Client: What does the starting design look like, and how does it sit on its target?

The target, a SAV-6107-like HEPN domain-containing protein from Saccharopolyspora: MSDGALATMWAELSSSSLNPILTKHALVLLLRIRIEAAARDVPGRTNPGTGHIQTRLWALATAAPPDEQPAALVTVRRARHIYTATSDYLHARRAAVPTESELESWRGTVEELERLAVLARS

The starting design, a 64-residue minibinder: MTKEELEKEYDELIEAVKEIEKRAKSKEKKEYAKLLIEELEELKENVIGGGFIPPEFPIDSLKR

Predicted starting complex, target first:
């Protein structure tokens, strides 16, 4: 149900009449929240919701069936890159905000990550 | 735009997310909205405090 709540918020912010530059900032932050949520409760791993995001993402990929793990690792690597790139932005270390094309690509990667998380929980 | 104008626009965005939180019908959505508000307030402080220049401003520092 967390997936529905976050997708709804994405739609509400995307359709808002607010400043489009600042709306992009909010969507970037929402992607980080979605990554954290997707990696929060990986079955059969360390305590849920704890540990560094990298460790939790790795656990999500290794929870996939063996024949699907290569693709899951690609998704997790991309999600980690998004998380790292947005951390630099939020902490004022690098002033790179994604282009519209990059934001859409990042959304797709996070949606794939969320599908992996649903699979892992099933 | 001026720092004051940017701060006002961040405040408007944060107020919009607070309205999403208030109107949300599920506990999960309220919790996620609160997290987004916290992140936006942190981002606002970083930007207004002069440690980050938003890339959407037409300045050459973003290209370097």
């Amino acid at each position: 149900m967390s997936d529905g709540a976050l997708a709804t918020m994405w739609a509400e912010l995307s359709s808002s009449s607010l400043n489009p530059i600042l709306t992009k900032h909010a969507l970037v932050l929402l992607l980080r929240i979605r990554i954290e949520a997707a990696a929060r409760d990986v079955p059969g791993r360390t305590n849920p919701g704890t540990g560094h995001i990298q460790t939790r993402l790795w656990a999500l990929a290794t929870a996939a069936p063996p024949d699907e793990q290569p693709a899951a690792l690609v998704t997790v690597r991309r999600a980690r890159h998004i998380y790292t790139a947005t951390s630099d932005y939020l902490h004022a270390r690098r002033a790179a905000v994604p282009t519209e094309s990059e934001l859409e690509s990042w959304r797709g990667t996070v949606e794939e990550l969320e599908r992996l998380a649903v699979l892992a929980r099933s | 735009m001026t720092k004051e104008e940017l701060e006002k626009e961040y405040d408007e965005l944060i107020e919009a997310v607070k309205e999403i939180e208030k109107r949300a019908k599920s506990k999960e959505k309220k919790e996620y909205a609160k997290l987004l508000i916290e992140e936006l307030e942190e981002l606002k402080e970083n930007v207004i405090g002069g440690g980050f220049i938003p890339p959407e401003f037409p300045i050459d520092s973003l290209k370097r």

Consultant: Every structure and binding outcome here comes from computation rather than measurement. Two binder helices lie across a largely hydrophobic face. The first meets the target's Glu12, Leu13, Asn19, Leu22 and Ala26, and the second covers its Met9, Leu29 and Ile33. A following loop reaches the target's Ile21, His25 and Val97. All replacements are in the binder.

Client: The first trial is L13F, L36I and E56L. Binder Leu13 touches target Leu22 and Ala26, Leu36 touches target Met9, Leu29 and Ile33, and Glu56 touches target Ile21. Is this likely to hurt the interaction?

Consultant: Yes, the prediction is far worse, with no reliable pose. The hydrophobic face may be sensitive to side-chain shape, but no single replacement can be blamed.

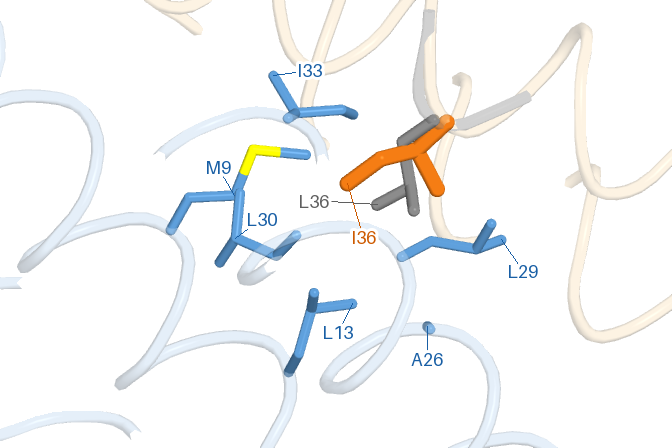
L36I near target Met9, Leu29 and Ile33, with the old side chain gray, the new one orange and target residues blue. These views use one predicted model apiece and draw its polar contacts as dashes; only those that persist from model to model count as bonds in the text.

Client: Is binding predicted to be better with I20M, E39A and F52Y? Ile20 lies against target Glu12 and Leu13, Glu39 against target Leu29, and Phe52 against target Ala92.

Consultant: Yes, better, and this becomes the working design. Met20 adds target Met9, Ala39 keeps target Leu29, and Tyr52 only grazes target Ala92. Flexible methionine may fill its site better, and alanine removes a charge beside a leucine, though the credit can't be divided.

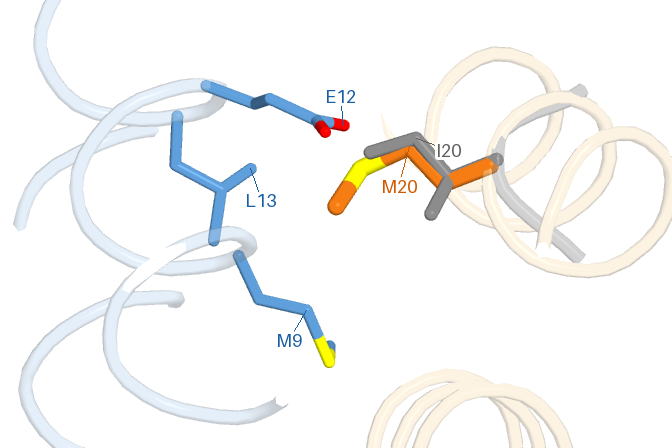
I20M beside target Met9, Glu12 and Leu13.

Client: Does a variant with E9D, E28D and Y32I lose predicted affinity? Glu9 hydrogen-bonds to target Asn19, Glu28 touches target Ala5, and Tyr32 covers target Leu6, Ile33 and Ala37.

Consultant: No, it gains predicted affinity, so all three carry forward. The pose shifts: Asp9 keeps the hydrogen bond, Asp28 forms a salt bridge with target Arg34, and Ile32 meets target Met9 and Arg34. The smaller side chains may let the helices settle more snugly.

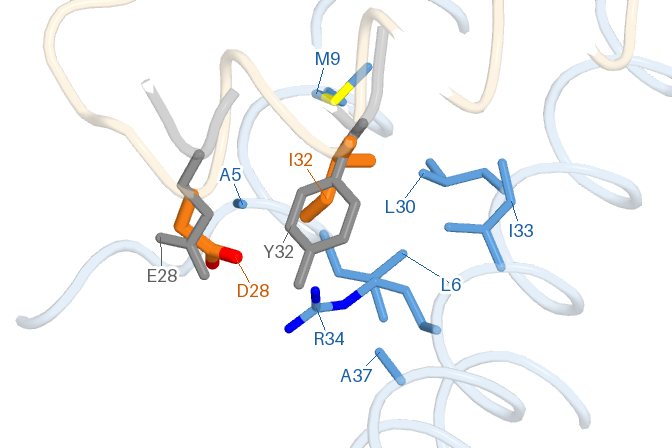
Y32I and E28D near target Leu6, Met9, Ile33 and Arg34.

Client: Do A39K, L40Y and S61A weaken or strengthen the modelled grip? Ala39 touches target Leu29, Leu40 touches target Ala26 and Leu29, and Ser61 has no steady contact.

Consultant: They weaken the modelled grip greatly, and no dependable pose emerges. A charged lysine and a bulky tyrosine plausibly fit badly around target Leu29.

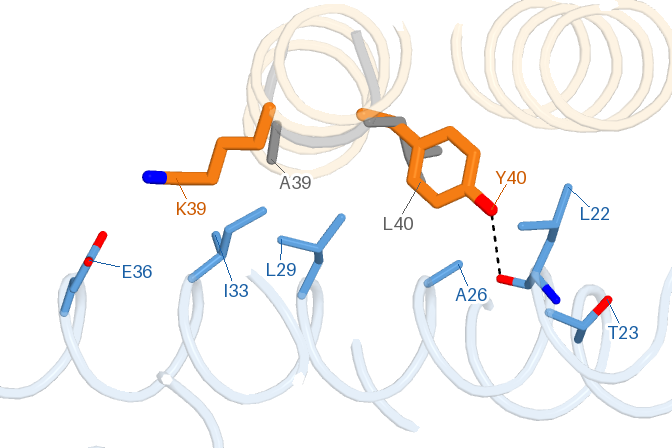
L40Y and A39K near target Ala26 and Leu29.

Client: Are I53V, E56G and K63E likely to hurt? Ile53 rests on target Arg93, Glu56 now just brushes target Ser87, and Lys63 has no lasting contact.

Consultant: No, the predicted interaction stays about the same, and the working design stands. Val53 and Gly56 hardly reach the target, while binder Pro54 and Pro55 pick up target His25 and Tyr89, perhaps in compensation.

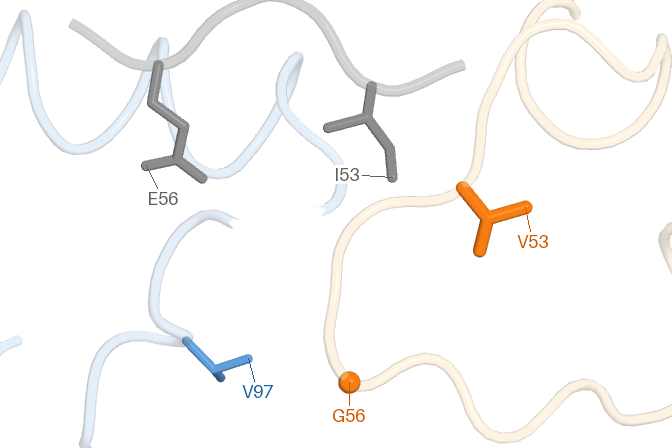
E56G and I53V near target Val97, with the old binder laid onto the new pose.

Client: Is binding expected to improve with L13F, D60E and L62V? Of the old residues, only Leu13 has steady contacts, with target Leu22 and Ala26.

Consultant: No, it is predicted to be worse. Phe13 additionally reaches target Leu13, Leu18 and Thr23, but the pose moves, parting binder Leu6 from target Leu22 and breaking the Asp28 salt bridge. The ring may wedge the surfaces out of alignment.

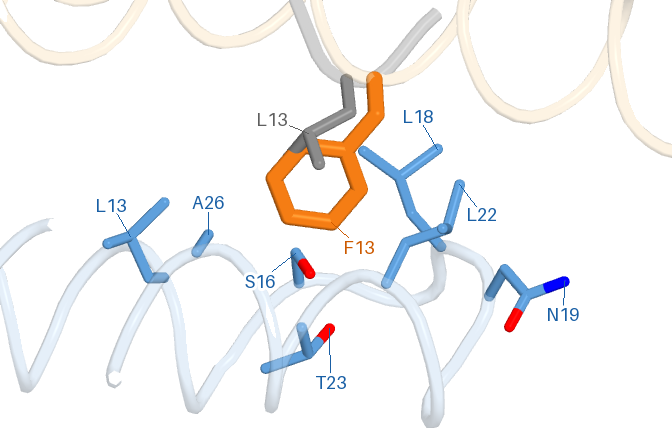
L13F among target Leu13, Leu18, Leu22, Thr23 and Ala26.

Client: Do K3R, E12D and K29A cost predicted affinity? Lys3 has no steady contact, binder Glu12 grazes target Leu18, and Lys29 lies along target Ala5, Thr8 and Met9, forming a salt bridge with target Glu12.

Consultant: No, predicted affinity rises, making this the working design. Ala29 only skims target Ala5, the Asp28 bridge goes, and Ile32 moves onto target Leu6 and Ile33. Removing the long lysine may permit hydrophobic packing worth more than those bridges, though its effect isn't isolated.

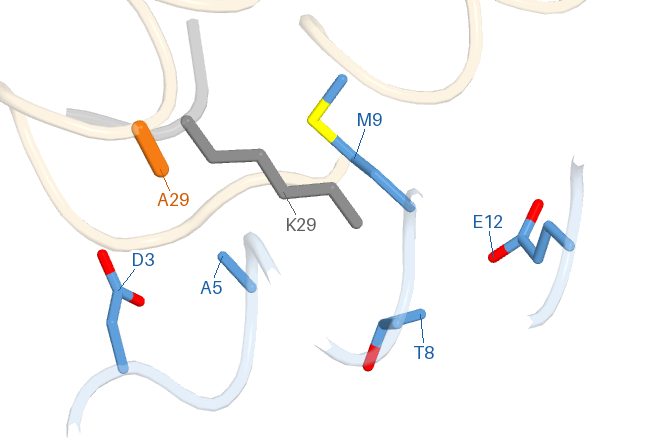
K29A near target Ala5, Thr8, Met9 and Glu12.

Client: Do L35E, F57L and D60N weaken or strengthen the predicted grip? Leu35 touches target Ile33, while Phe57 and Asp60 hold no steady contact.

Consultant: Neither, the prediction is essentially unchanged, and they aren't kept. In a shifted pose, Glu35 retains target Ile33 and pairs with target Arg40, while Leu57 and Asn60 stay unengaged. The new salt bridge may merely offset the loss of leucine's hydrophobic surface.

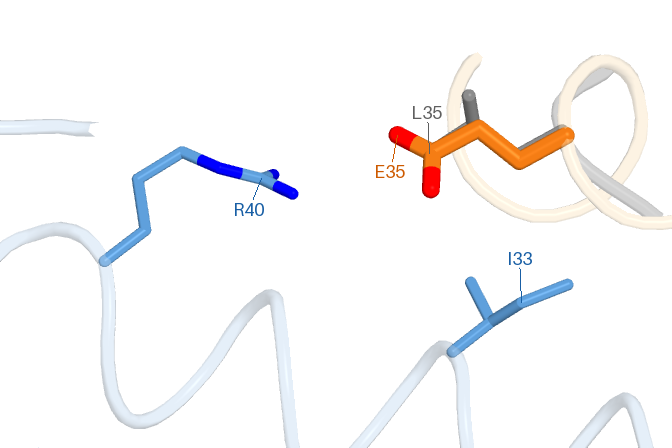
L35E beside target Ile33 and Arg40.

Client: Are Y10N, R23N and L36A likely to harm the interaction? Tyr10 touches target Leu22, Arg23 pairs with target Glu12, and Leu36 spans target Ala26, Leu29 and Ile33.

Consultant: Yes, the predicted harm is severe, leaving no trustworthy pose. Two hydrophobic contacts and a charge pair are probably lost together.

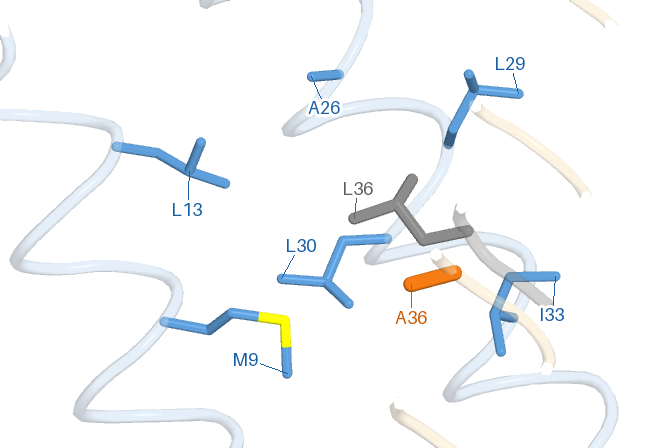
L36A near target Ala26, Leu29 and Ile33.

Client: Is binding predicted to improve with L13A, M20L and L62F? Binder Leu13 now touches target Leu18, Leu22 and Ala26, Met20 touches target Met9, Glu12 and Leu13, and Leu62 has no steady partner.

Consultant: No, the prediction is much worse, and the pose shifts. Leu20 keeps methionine's partners, but Ala13 only brushes target Leu18. A gap left at binder position 13 is the likeliest cause.

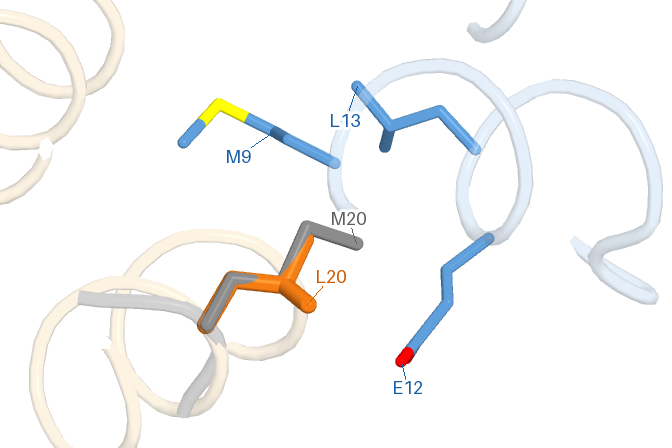
M20L beside target Met9, Glu12 and Leu13.

Client: Does a variant with L13F, L40A and L43F lose predicted affinity? Binder Leu13 sits as before, Leu40 touches target Ala26 and Leu29, and Leu43 skims target His25, Leu29 and Leu90.

Consultant: Yes, predicted affinity drops sharply. Phe13 reaches target Leu13 and Thr23, and Phe43 meets target Leu90, but the pose moves, Ala40 has no steady contact and Ala39 leaves target Leu29. Bulk added elsewhere apparently can't replace that central packing.

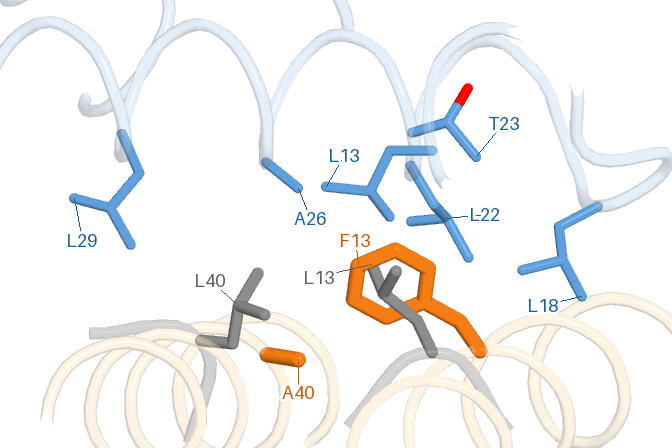
L13F and L40A near target Leu22, Thr23, Ala26 and Leu29.

Client: Do L35E, G49N and F57L weaken or strengthen the modelled grip? Leu35 touches target Ile33, and neither Gly49 nor Phe57 has a steady contact.

Consultant: They strengthen the modelled grip and join the working design. Glu35 pairs with target Arg40, despite the like charge of target Glu36 nearby, and Leu57 now nestles against target Ile21, Leu22 and His25. The earlier trial with L35E and F57L had D60N instead of G49N, so that difference seems to matter. Asn49 has no steady target contact, so the contacts don't explain why.

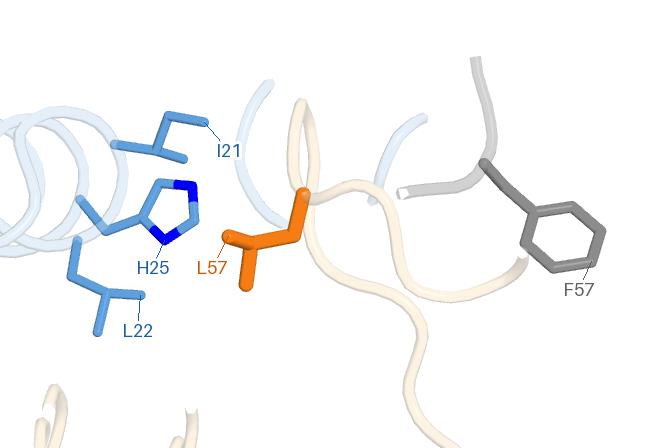
F57L beside target Ile21, Leu22 and His25, with the old binder laid onto the new pose.

Client: Are L6I, L13S and L40N likely to hurt? Binder Leu6 touches target Leu22, binder Leu13 touches target Leu22 and Ala26, and Leu40 touches target Ala26 and Leu29.

Consultant: Yes, the prediction is far worse. Ile6 loses its contact, while Ser13 and Asn40 scarcely reach the target. Small polar side chains probably leave this hydrophobic patch poorly covered.

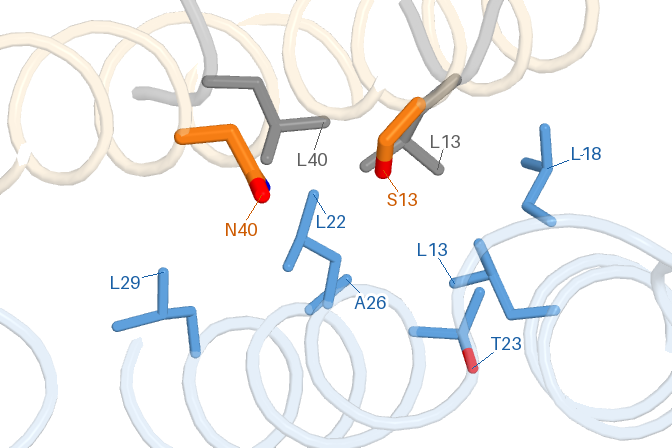
L13S and L40N near target Leu18, Leu22, Ala26 and Leu29.

Client: Is binding expected to be better with M20I, I53V and E56G? Met20 touches target Met9, Glu12 and Leu13, and Ile53 has no steady contact. Glu56 now lies against target Ile21, Tyr89 and Val97, pairing with target Lys24 and hydrogen-bonding to that tyrosine.

Consultant: No, predicted binding is worse. Ile20 misses target Leu13, Gly56 gives up both polar links, and Pro55 leaves target His25. Glycine was tolerated when Glu56 was hardly engaged, so it may cost more now, though M20I could contribute too.

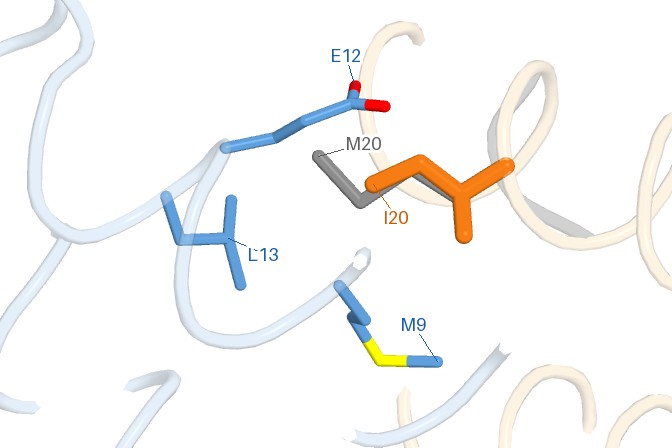
M20I beside target Met9, Glu12 and Leu13.

Client: Do L36P, L40F and E56G cost predicted affinity? Leu36 covers target Ala26, Leu29, Leu30 and Ile33, while Leu40 and Glu56 sit as just described.

Consultant: Yes, the predicted loss is large. Pro36 drops target Ala26 and Leu29 for target Leu6 and Met9, Phe40 adds target Leu13, and Gly56 again loses its polar links. Proline lacks a backbone hydrogen-bond donor and probably distorts the second helix.

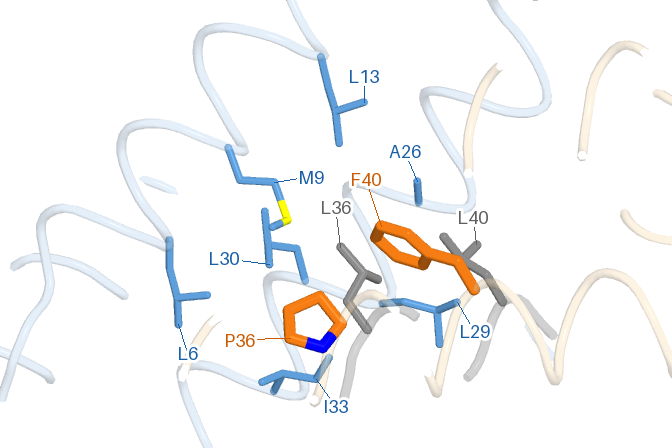
L36P and L40F near target Met9, Leu13, Ala26, Leu29 and Ile33.

Client: Do D9E, E35R and L36A weaken or strengthen the predicted grip? Asp9 hydrogen-bonds to target Asn19, Glu35 pairs with target Arg40, and Leu36 covers the patch around target Leu29.

Consultant: They weaken the predicted grip greatly. Glu9 keeps the hydrogen bond, and Arg35 pairs with target Glu36 but sits close to target Arg40. Ala36 only grazes target Ile33, and that lost packing is the likeliest cause.

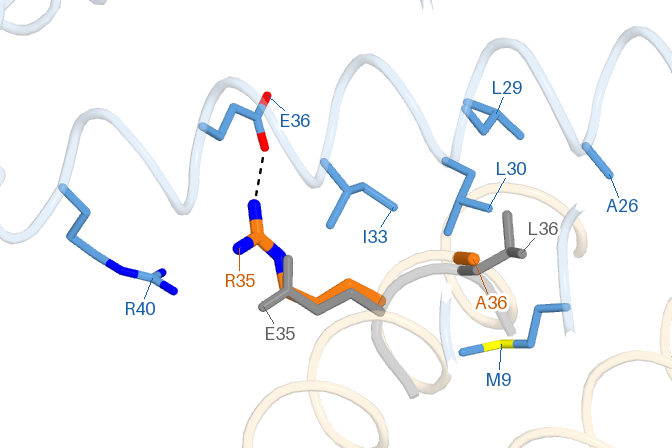
L36A and E35R near target Leu29, Ile33, Glu36 and Arg40.

Client: Are L6F, R23A and E35Q likely to hurt? Binder Leu6 touches target Leu22, Arg23 pairs with target Glu12, and Glu35 touches target Ile33 while pairing with target Arg40.

Consultant: Yes, the prediction is much worse. Phe6 and Gln35 keep their hydrophobic partners, but both salt bridges vanish, as do loop hydrogen bonds to target His25 and Leu90. The charge pairs may help anchor the pose, though the larger Phe6 could also disturb it.

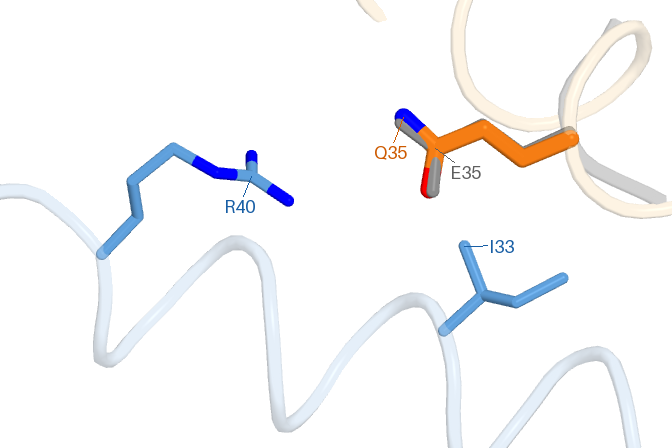
E35Q beside target Ile33 and Arg40.

Client: Which design is best overall?

Consultant: The working design from the L35E, G49N and F57L trial, which has a confident modelled interface and is predicted to bind far better than the start.

Its sequence: MTREELEKDYDDLIEAVKEMEKRAKSKDAKEIAKELIEALEELKENVINGGYIPPELPIDSLKR

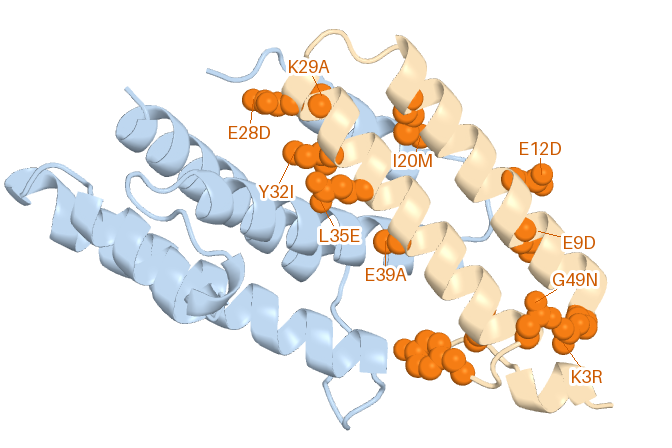
The whole final complex, with the target pale blue, the binder pale orange and side chains that differ from the start as orange spheres.

Client: So what does this target want from a binder?

Consultant: The predictions favor leucines at binder positions 13, 36 and 40, covering target Leu22, Ala26, Leu29, Leu30 and Ile33. Every trial that changed one fared worse, although always alongside other replacements. Around them, the favored design has Met20 against target Met9 and Leu13, Ile32 against target Leu6 and Ile33, small alanines at 29 and 39, and Leu6, Tyr10 and Leu57 gathered on target Leu22.

At the rim, the predictions favor complementary polar groups: binder Asp9 with target Asn19, Arg23 with target Glu12, Glu35 with target Arg40, and Glu56 with target Lys24 and Tyr89. They disfavor aromatic, small or polar substitutes for the central leucines, proline in the second helix, and stripping out the final design's charge pairs.